# Nanobody mutations against a bacterial nucleotidyltransferase domain

The target is a bacterial polymerase beta nucleotidyltransferase domain-containing protein, possibly just one domain of it: MKNIEDLKRFLISTFPEEEIILFGSRARGDASQHSDIDVAIRGKEKLKRALAEARFVIEESRLPYKVDLVDLSQAPYLETVIEKEGVVWH

The starting nanobody is: QVQLVESGGGLVQPGGSLRLSCAASGFTFSDYYFNWYRQVPGQGLEWVTSIRTDGTTYYADSVKGRFTVSRDNPKSTVSLQMNSLKPEDTGVYYCMAGDSKDADDSHWGQGTQVTVSS

Folding the sequences together gives this model.
């Protein structure tokens, strides 16, 4: 995968029953062309292996951005950030 | 025991076609979504396409319009039709099954080689 649209499609296919929310500078609209891509996954079930596999695929890909995938169940302090600036991808 | 077996790889000229197959056993096939990945020599692992339990499909931009993924639940088989093949499609193609209701339950095949060369 080489671009953000491929990343979005990949994540939707990998987390079919979870919410996928963009946050951070790209969600706020103040990102530079090389800014990280910050994505939150909100689900009710354990996601540990699925997140590890997704991170591995992303790191092995030709995507020219650093991606930070966050499990919201393990990072409840980000819920306020998501409420203020989140852009729903799924 | 859970098993995914890919087949249908081979050598083909640019512009040619191949049909890959992923035969699944040892789990309830209809509960699983499937991904195809490819390992390109010297370039790591690349996501190619996905098919959900309900048949919804997703494609990487590099293969959209050329590749078609499908599933046959009665036969427990996922297929990847690859048309208009290019040298950059060369790689080892892996089938992966993920449980849509337990994201930590995933399985990988051993891969099948696709070589596109004149």

The site spans the target's helical stretches around Arg9 to Thr14 and Lys48 to Glu60, plus adjoining loops. Numbering runs sequentially along each chain rather than following an antibody scheme. All structures and outcomes here are computed, and none has been tested experimentally. Each design is compared with its parent sequence, the best one up to that point.

## Design 1

What does Y33Q do in CDR1?

It is predicted to impair binding. The binder's Tyr33 rests against target Thr14 and Pro16 and hydrogen bonds to the Thr14 backbone. With glutamine, no reliable pose emerges, suggesting that the ring's flat surface matters. Tyrosine stays.

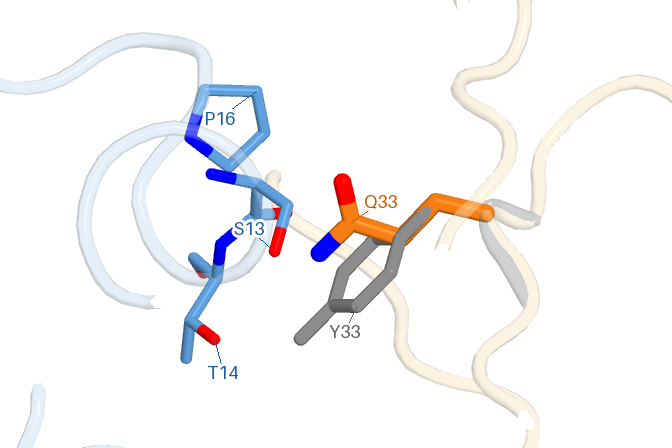
Y33Q is overlaid on the parent's pose near target Ser13, Thr14 and Pro16, with the old side chain gray, the new one orange and target residues blue. These views use one predicted model apiece and draw its polar contacts as dashes; the text counts only contacts that most of the models share.

## Design 2

What follows from D104E in CDR3?

Binding is predicted to improve. Aspartate hydrogen bonds to the target backbone at Lys48, Arg49 and Ala50. Glutamate gives up the Ala50 bond but adds packing against Lys46 and a bond from its own backbone to Arg49. Its extra length probably fits this stretch better, and D104E is carried forward.

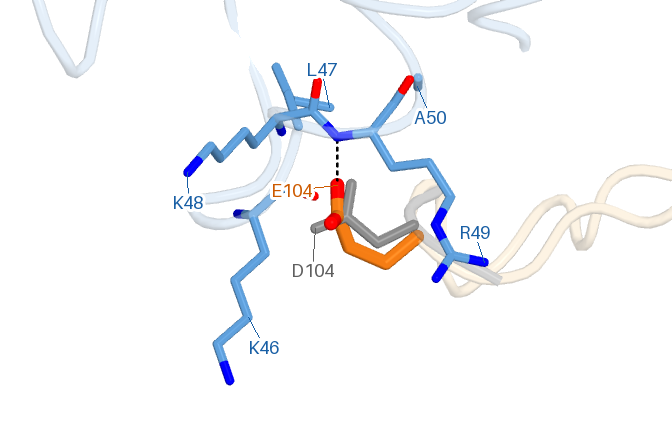
D104E appears beside target Lys46 through Ala50.

## Design 3

How does G98R in CDR3 fare?

It is predicted to improve binding greatly. Glycine makes no lasting contact, whereas arginine lies against target Ala50 and forms a salt bridge with Glu53. Other contacts rearrange, and the binder's Glu104 loses the bond from its own backbone to target Arg49. Reaching an acidic residue with a long, positive side chain likely explains the gain. G98R joins the parent sequence.

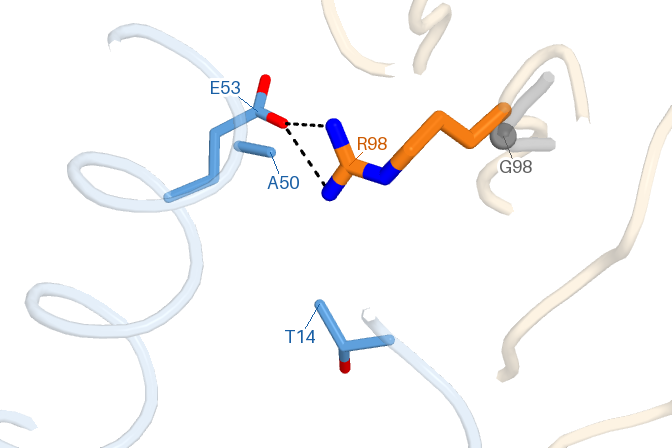
G98R is shown with target Thr14, Ala50 and Glu53.

## Design 4

What happens with Y58R in CDR2?

The prediction is severely impaired binding. Tyrosine covers target Arg9, Ile12 and Ser13, while the arginine variant finds no dependable pose. Losing the ring and bringing positive charge near Arg9 may both contribute. The mutation is dropped.

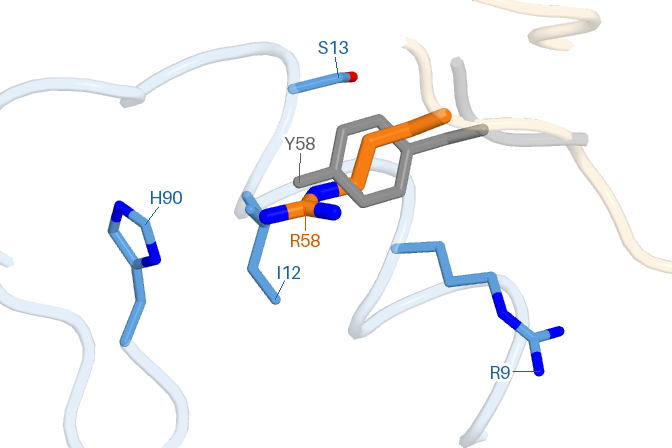
Y58R is shown with target Arg9, Ile12, Ser13 and His90.

## Design 5

What is the effect of Y59E in CDR2?

Predicted binding is essentially unchanged. Tyrosine only grazes target Asp6 and Arg9. Glutamate bonds to Arg9 through its own backbone, which suggests that the side chain here matters little. The parent sequence stands.

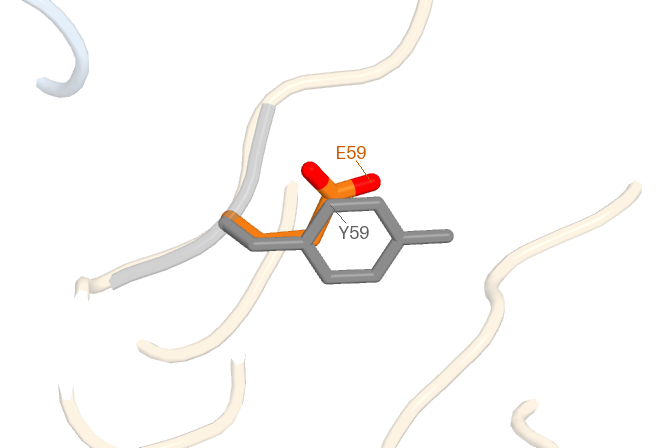
Y59E is shown with no target residue near enough to draw.

## Design 6

What do R52Y in CDR2 and A103L in CDR3 do together?

The pair is predicted to improve binding. Tyr52 gives up arginine's hydrogen bond to the target's Ile12 backbone, keeps the contact with Pro16, and adds packing and a hydrogen bond with Glu17. Alanine only brushes the target, but Leu103 reaches the hydrophobic ring of target Phe15. Either change could supply the gain, and both are kept.

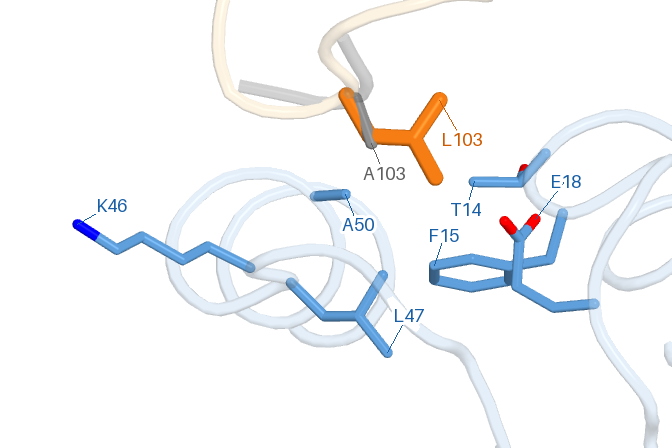
A103L appears among target residues including Phe15, Leu47 and Ala50.

## Design 7

How does N35G in CDR1 turn out?

It is predicted to impair binding sharply. Asparagine scarcely meets target Ser13, and glycine has no stable contact, so direct interactions explain little. The binder's Tyr33 loses its packing on target Thr14, and Tyr52 its bond to target Glu17, hinting that Asn35 supports nearby residues. Asparagine is retained.

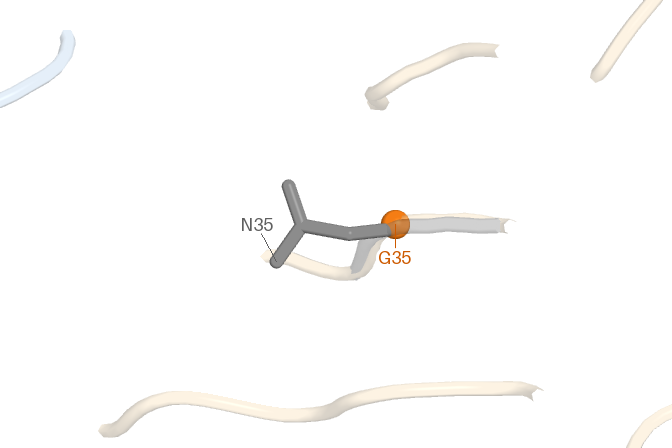
N35G is shown with the old binder overlaid on the new pose and no target residue close enough to draw.

## Design 8

What comes of Y33R in CDR1 with R98N in CDR3?

Together they are predicted to impair binding badly, and no trustworthy pose results. They remove the ring that rests on target Thr14 and Pro16, along with the charge that pairs with Glu53. Their shares of the loss cannot be separated, and neither is kept.

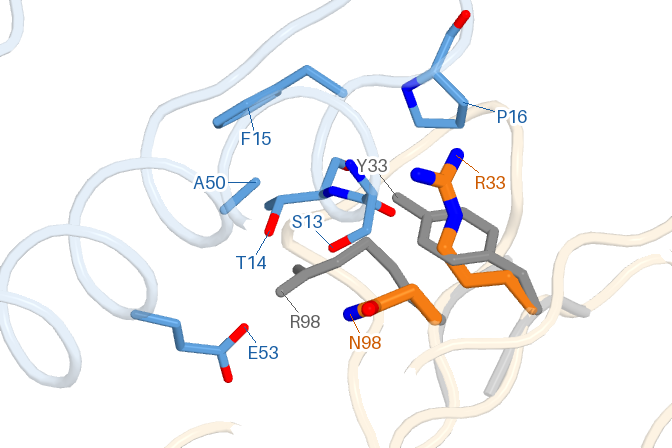
Y33R and R98N are overlaid on the parent's pose near target Thr14, Pro16, Ala50 and Glu53.

## Design 9

How does N35L in CDR1 combine with E104Y in CDR3?

The combination is predicted to impair binding substantially. Leu35 gains contact with target Phe10, but Tyr104 holds only Arg49, losing glutamate's hydrogen bonds to the target backbone. The binder's Leu45 also leaves target Phe56 and Glu60. Either mutation could be responsible, and both are discarded.

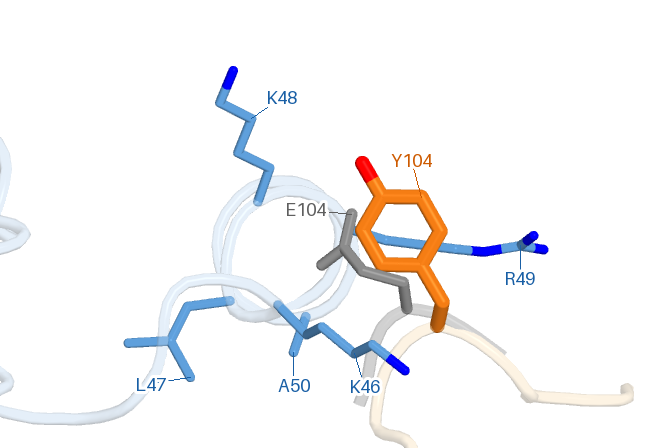
E104Y appears beside target Lys46 through Ala50.

## Design 10

What does L103F do in CDR3?

A large impairment of binding is predicted. Leucine nestles against target Phe15, whereas phenylalanine makes no persistent contact and the pose shifts. The binder's Tyr33 loses its packing on target Pro16, and Glu104 its packing on target Lys48. The rigid ring may be too bulky here, so leucine remains.

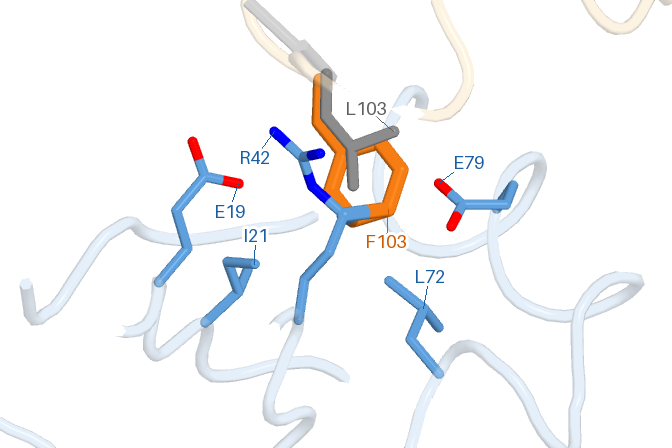
L103F is shown with the old binder overlaid on the new pose, near target Glu19, Ile21, Arg42, Leu72 and Glu79.

## Design 11

What results from Y58M in CDR2 with R98M in CDR3?

Binding is predicted to be heavily impaired, with the pose left uncertain. Methionine offers neither tyrosine's flat face for target Ile12 and Ser13 nor arginine's charge for target Glu53. Either loss might account for the result. The parent sequence is unchanged.

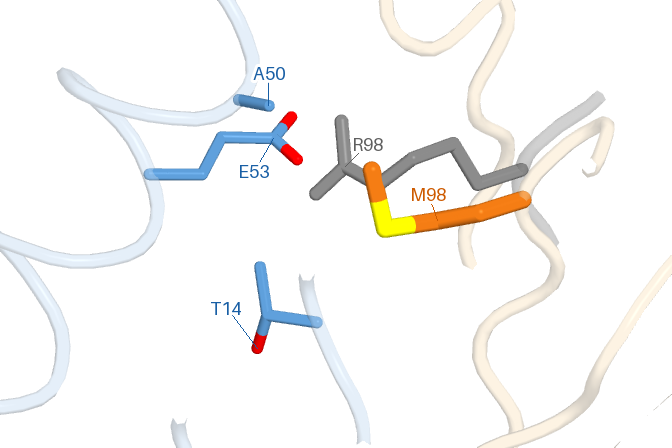
R98M is shown with target Thr14, Ala50 and Glu53.

## Design 12

How does S106E in CDR3 perform?

It is predicted to impair binding markedly. Serine hydrogen bonds to target Arg49 and Glu53. Glutamate makes a salt bridge with Arg49, but the Glu53 bond disappears and the pose moves, taking the binder's Tyr37 and Leu45 off target Val57 and Phe56. A larger, negative side chain probably sits poorly beside Glu53. Serine stays.

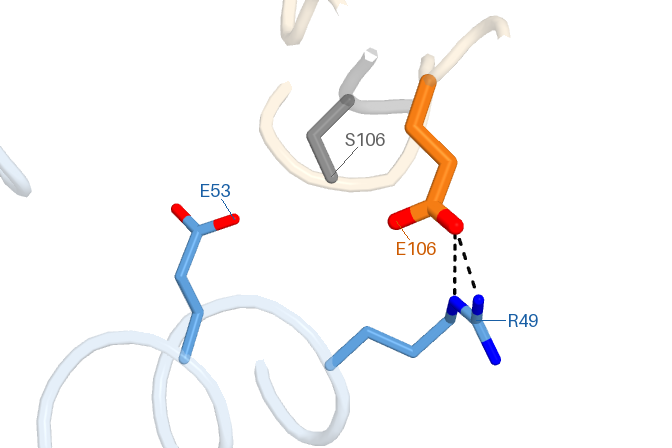
S106E appears with target Arg49 and Glu53.

## Design 13

What happens when E104W and S106D are both made in CDR3?

They are predicted to impair binding severely and yield no credible pose. Tryptophan replaces a slim hydrogen bond acceptor along the target's Lys48 and Arg49 backbone, while aspartate would put negative charge near target Glu53. Both are plausible causes, and neither is adopted.

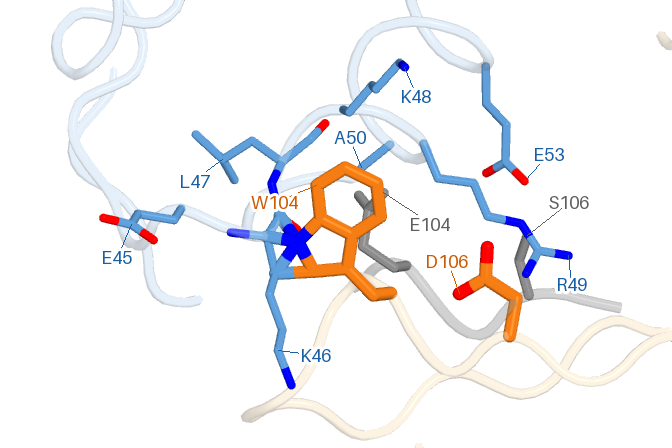
E104W and S106D are shown near target Lys46 through Ala50 and Glu53.

## Design 14

What is the result of Y33P in CDR1?

Predicted binding is greatly impaired, and the binder has no well-defined pose. Proline cannot reproduce tyrosine's hydrogen bond to the target's Thr14 backbone or its broad contact with Thr14 and Pro16, and it may also distort the loop. Tyr33 is kept.

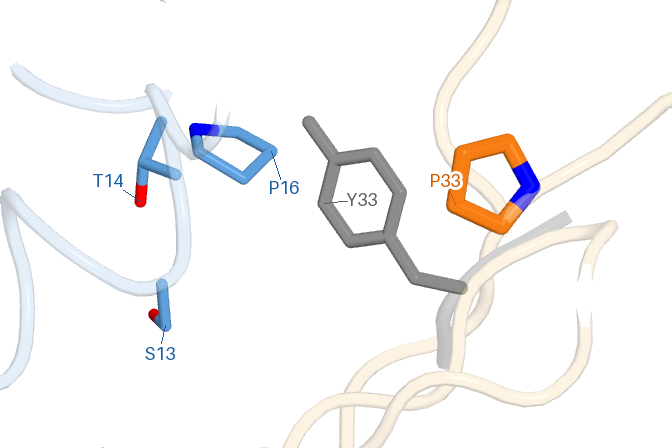
Y33P is shown with target Ser13, Thr14 and Pro16.

## Design 15

How does E104Q in CDR3 compare with the parent sequence?

It is predicted to leave binding about the same. Glutamine packs less widely but preserves the hydrogen bonds to the target backbone at Lys48 and Arg49. Length and hydrogen bonding therefore seem to matter more than charge, despite the basic neighbors. Glutamate remains.

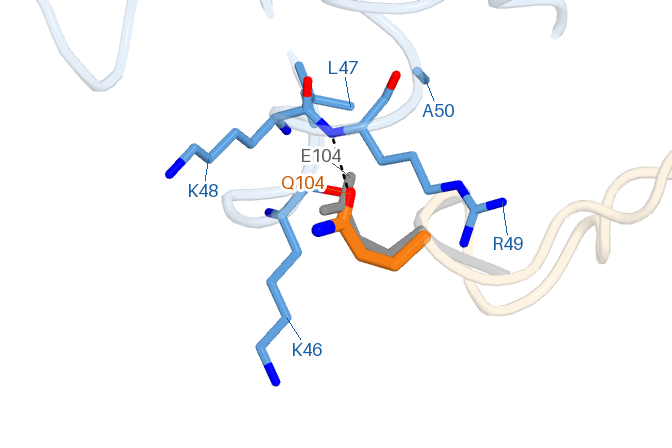
E104Q appears beside target Lys46 through Ala50.

## Design 16

What do Y59H in CDR2 and R98K in CDR3 bring?

The pair is predicted to impair binding strongly. Histidine, like tyrosine, only skims target Asp6 and Arg9. Lysine keeps the salt bridge with target Glu53 but loses the packing on Ala50, and the binder's Leu45 slips off target Phe56 and Glu60. The tolerance of Y59E makes R98K the likelier cause, though it is not tested alone. Both are dropped.

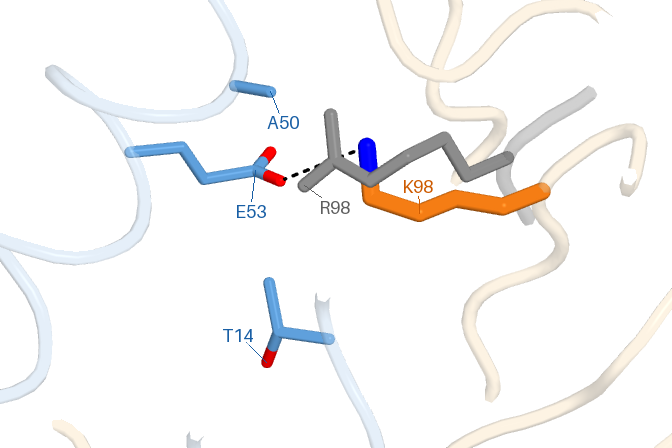
R98K is shown with target Thr14, Ala50 and Glu53.

## Design 17

What follows from Y52R in CDR2 with S106E in CDR3?

Binding is predicted to be much impaired. Arg52 trades tyrosine's contacts with target Glu17 for hydrogen bonds to the Ile12 and Pro16 backbone. Glu106 loses serine's hydrogen bonds and sits close to the like charge of target Glu53. S106E alone already gives a large predicted loss, so the effect of Y52R is unclear. Neither is carried forward.

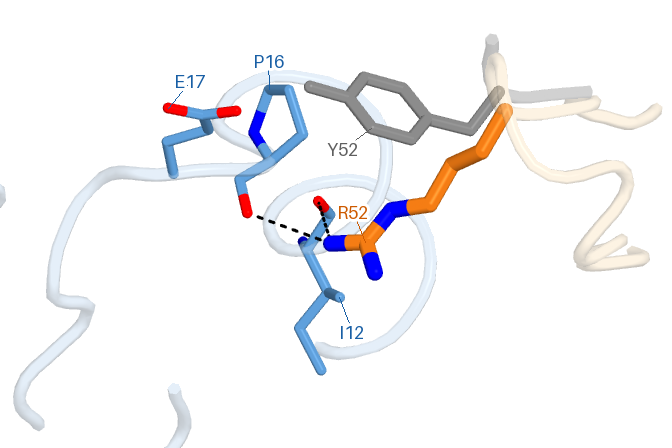
Y52R is shown with target Ile12, Pro16 and Glu17.

## The resulting nanobody

Design 6 is the best overall, carrying R52Y, G98R, A103L and D104E. It has a confidently modelled interface and is predicted to bind far better than the start.

Its sequence is: QVQLVESGGGLVQPGGSLRLSCAASGFTFSDYYFNWYRQVPGQGLEWVTSIYTDGTTYYADSVKGRFTVSRDNPKSTVSLQMNSLKPEDTGVYYCMARDSKDLEDSHWGQGTQVTVSS

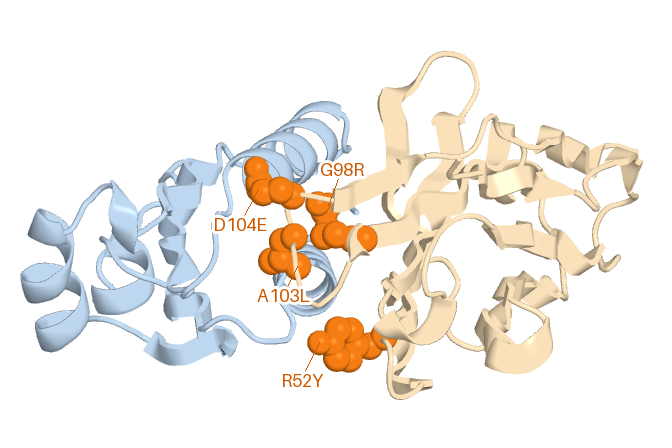
The whole final complex has the target in pale blue, the binder in pale orange and the mutated side chains as orange spheres.

## What this target favors

In CDR3, the predictions favor Arg98, which both pairs with target Glu53 and packs on Ala50. Position 104 suits glutamate or glutamine, bonded to the target's Lys48 and Arg49 backbone. Small, neutral Ser106 fits between target Arg49 and Glu53, and Leu103 suits target Phe15.

In the other loops, the favored residues are Tyr33 against target Thr14 and Pro16, and Tyr58 against target Ile12 and Ser13. Tyr52 meets target Glu17, though its benefit is not separated from that of Leu103. Asn35 appears to give indirect support, while position 59 accepts glutamate. The framework's Tyr37, Leu45 and Trp47, never varied here, cover the target's hydrophobic Phe10, Phe56 and Val57.

The predictions argue against replacing the rings at binder positions 33 and 58, and against glycine at 35, phenylalanine at 103 or an acid at 106. Aromatic residues at 104 and replacements for Arg98 also look unfavorable, although that evidence comes only from paired mutations.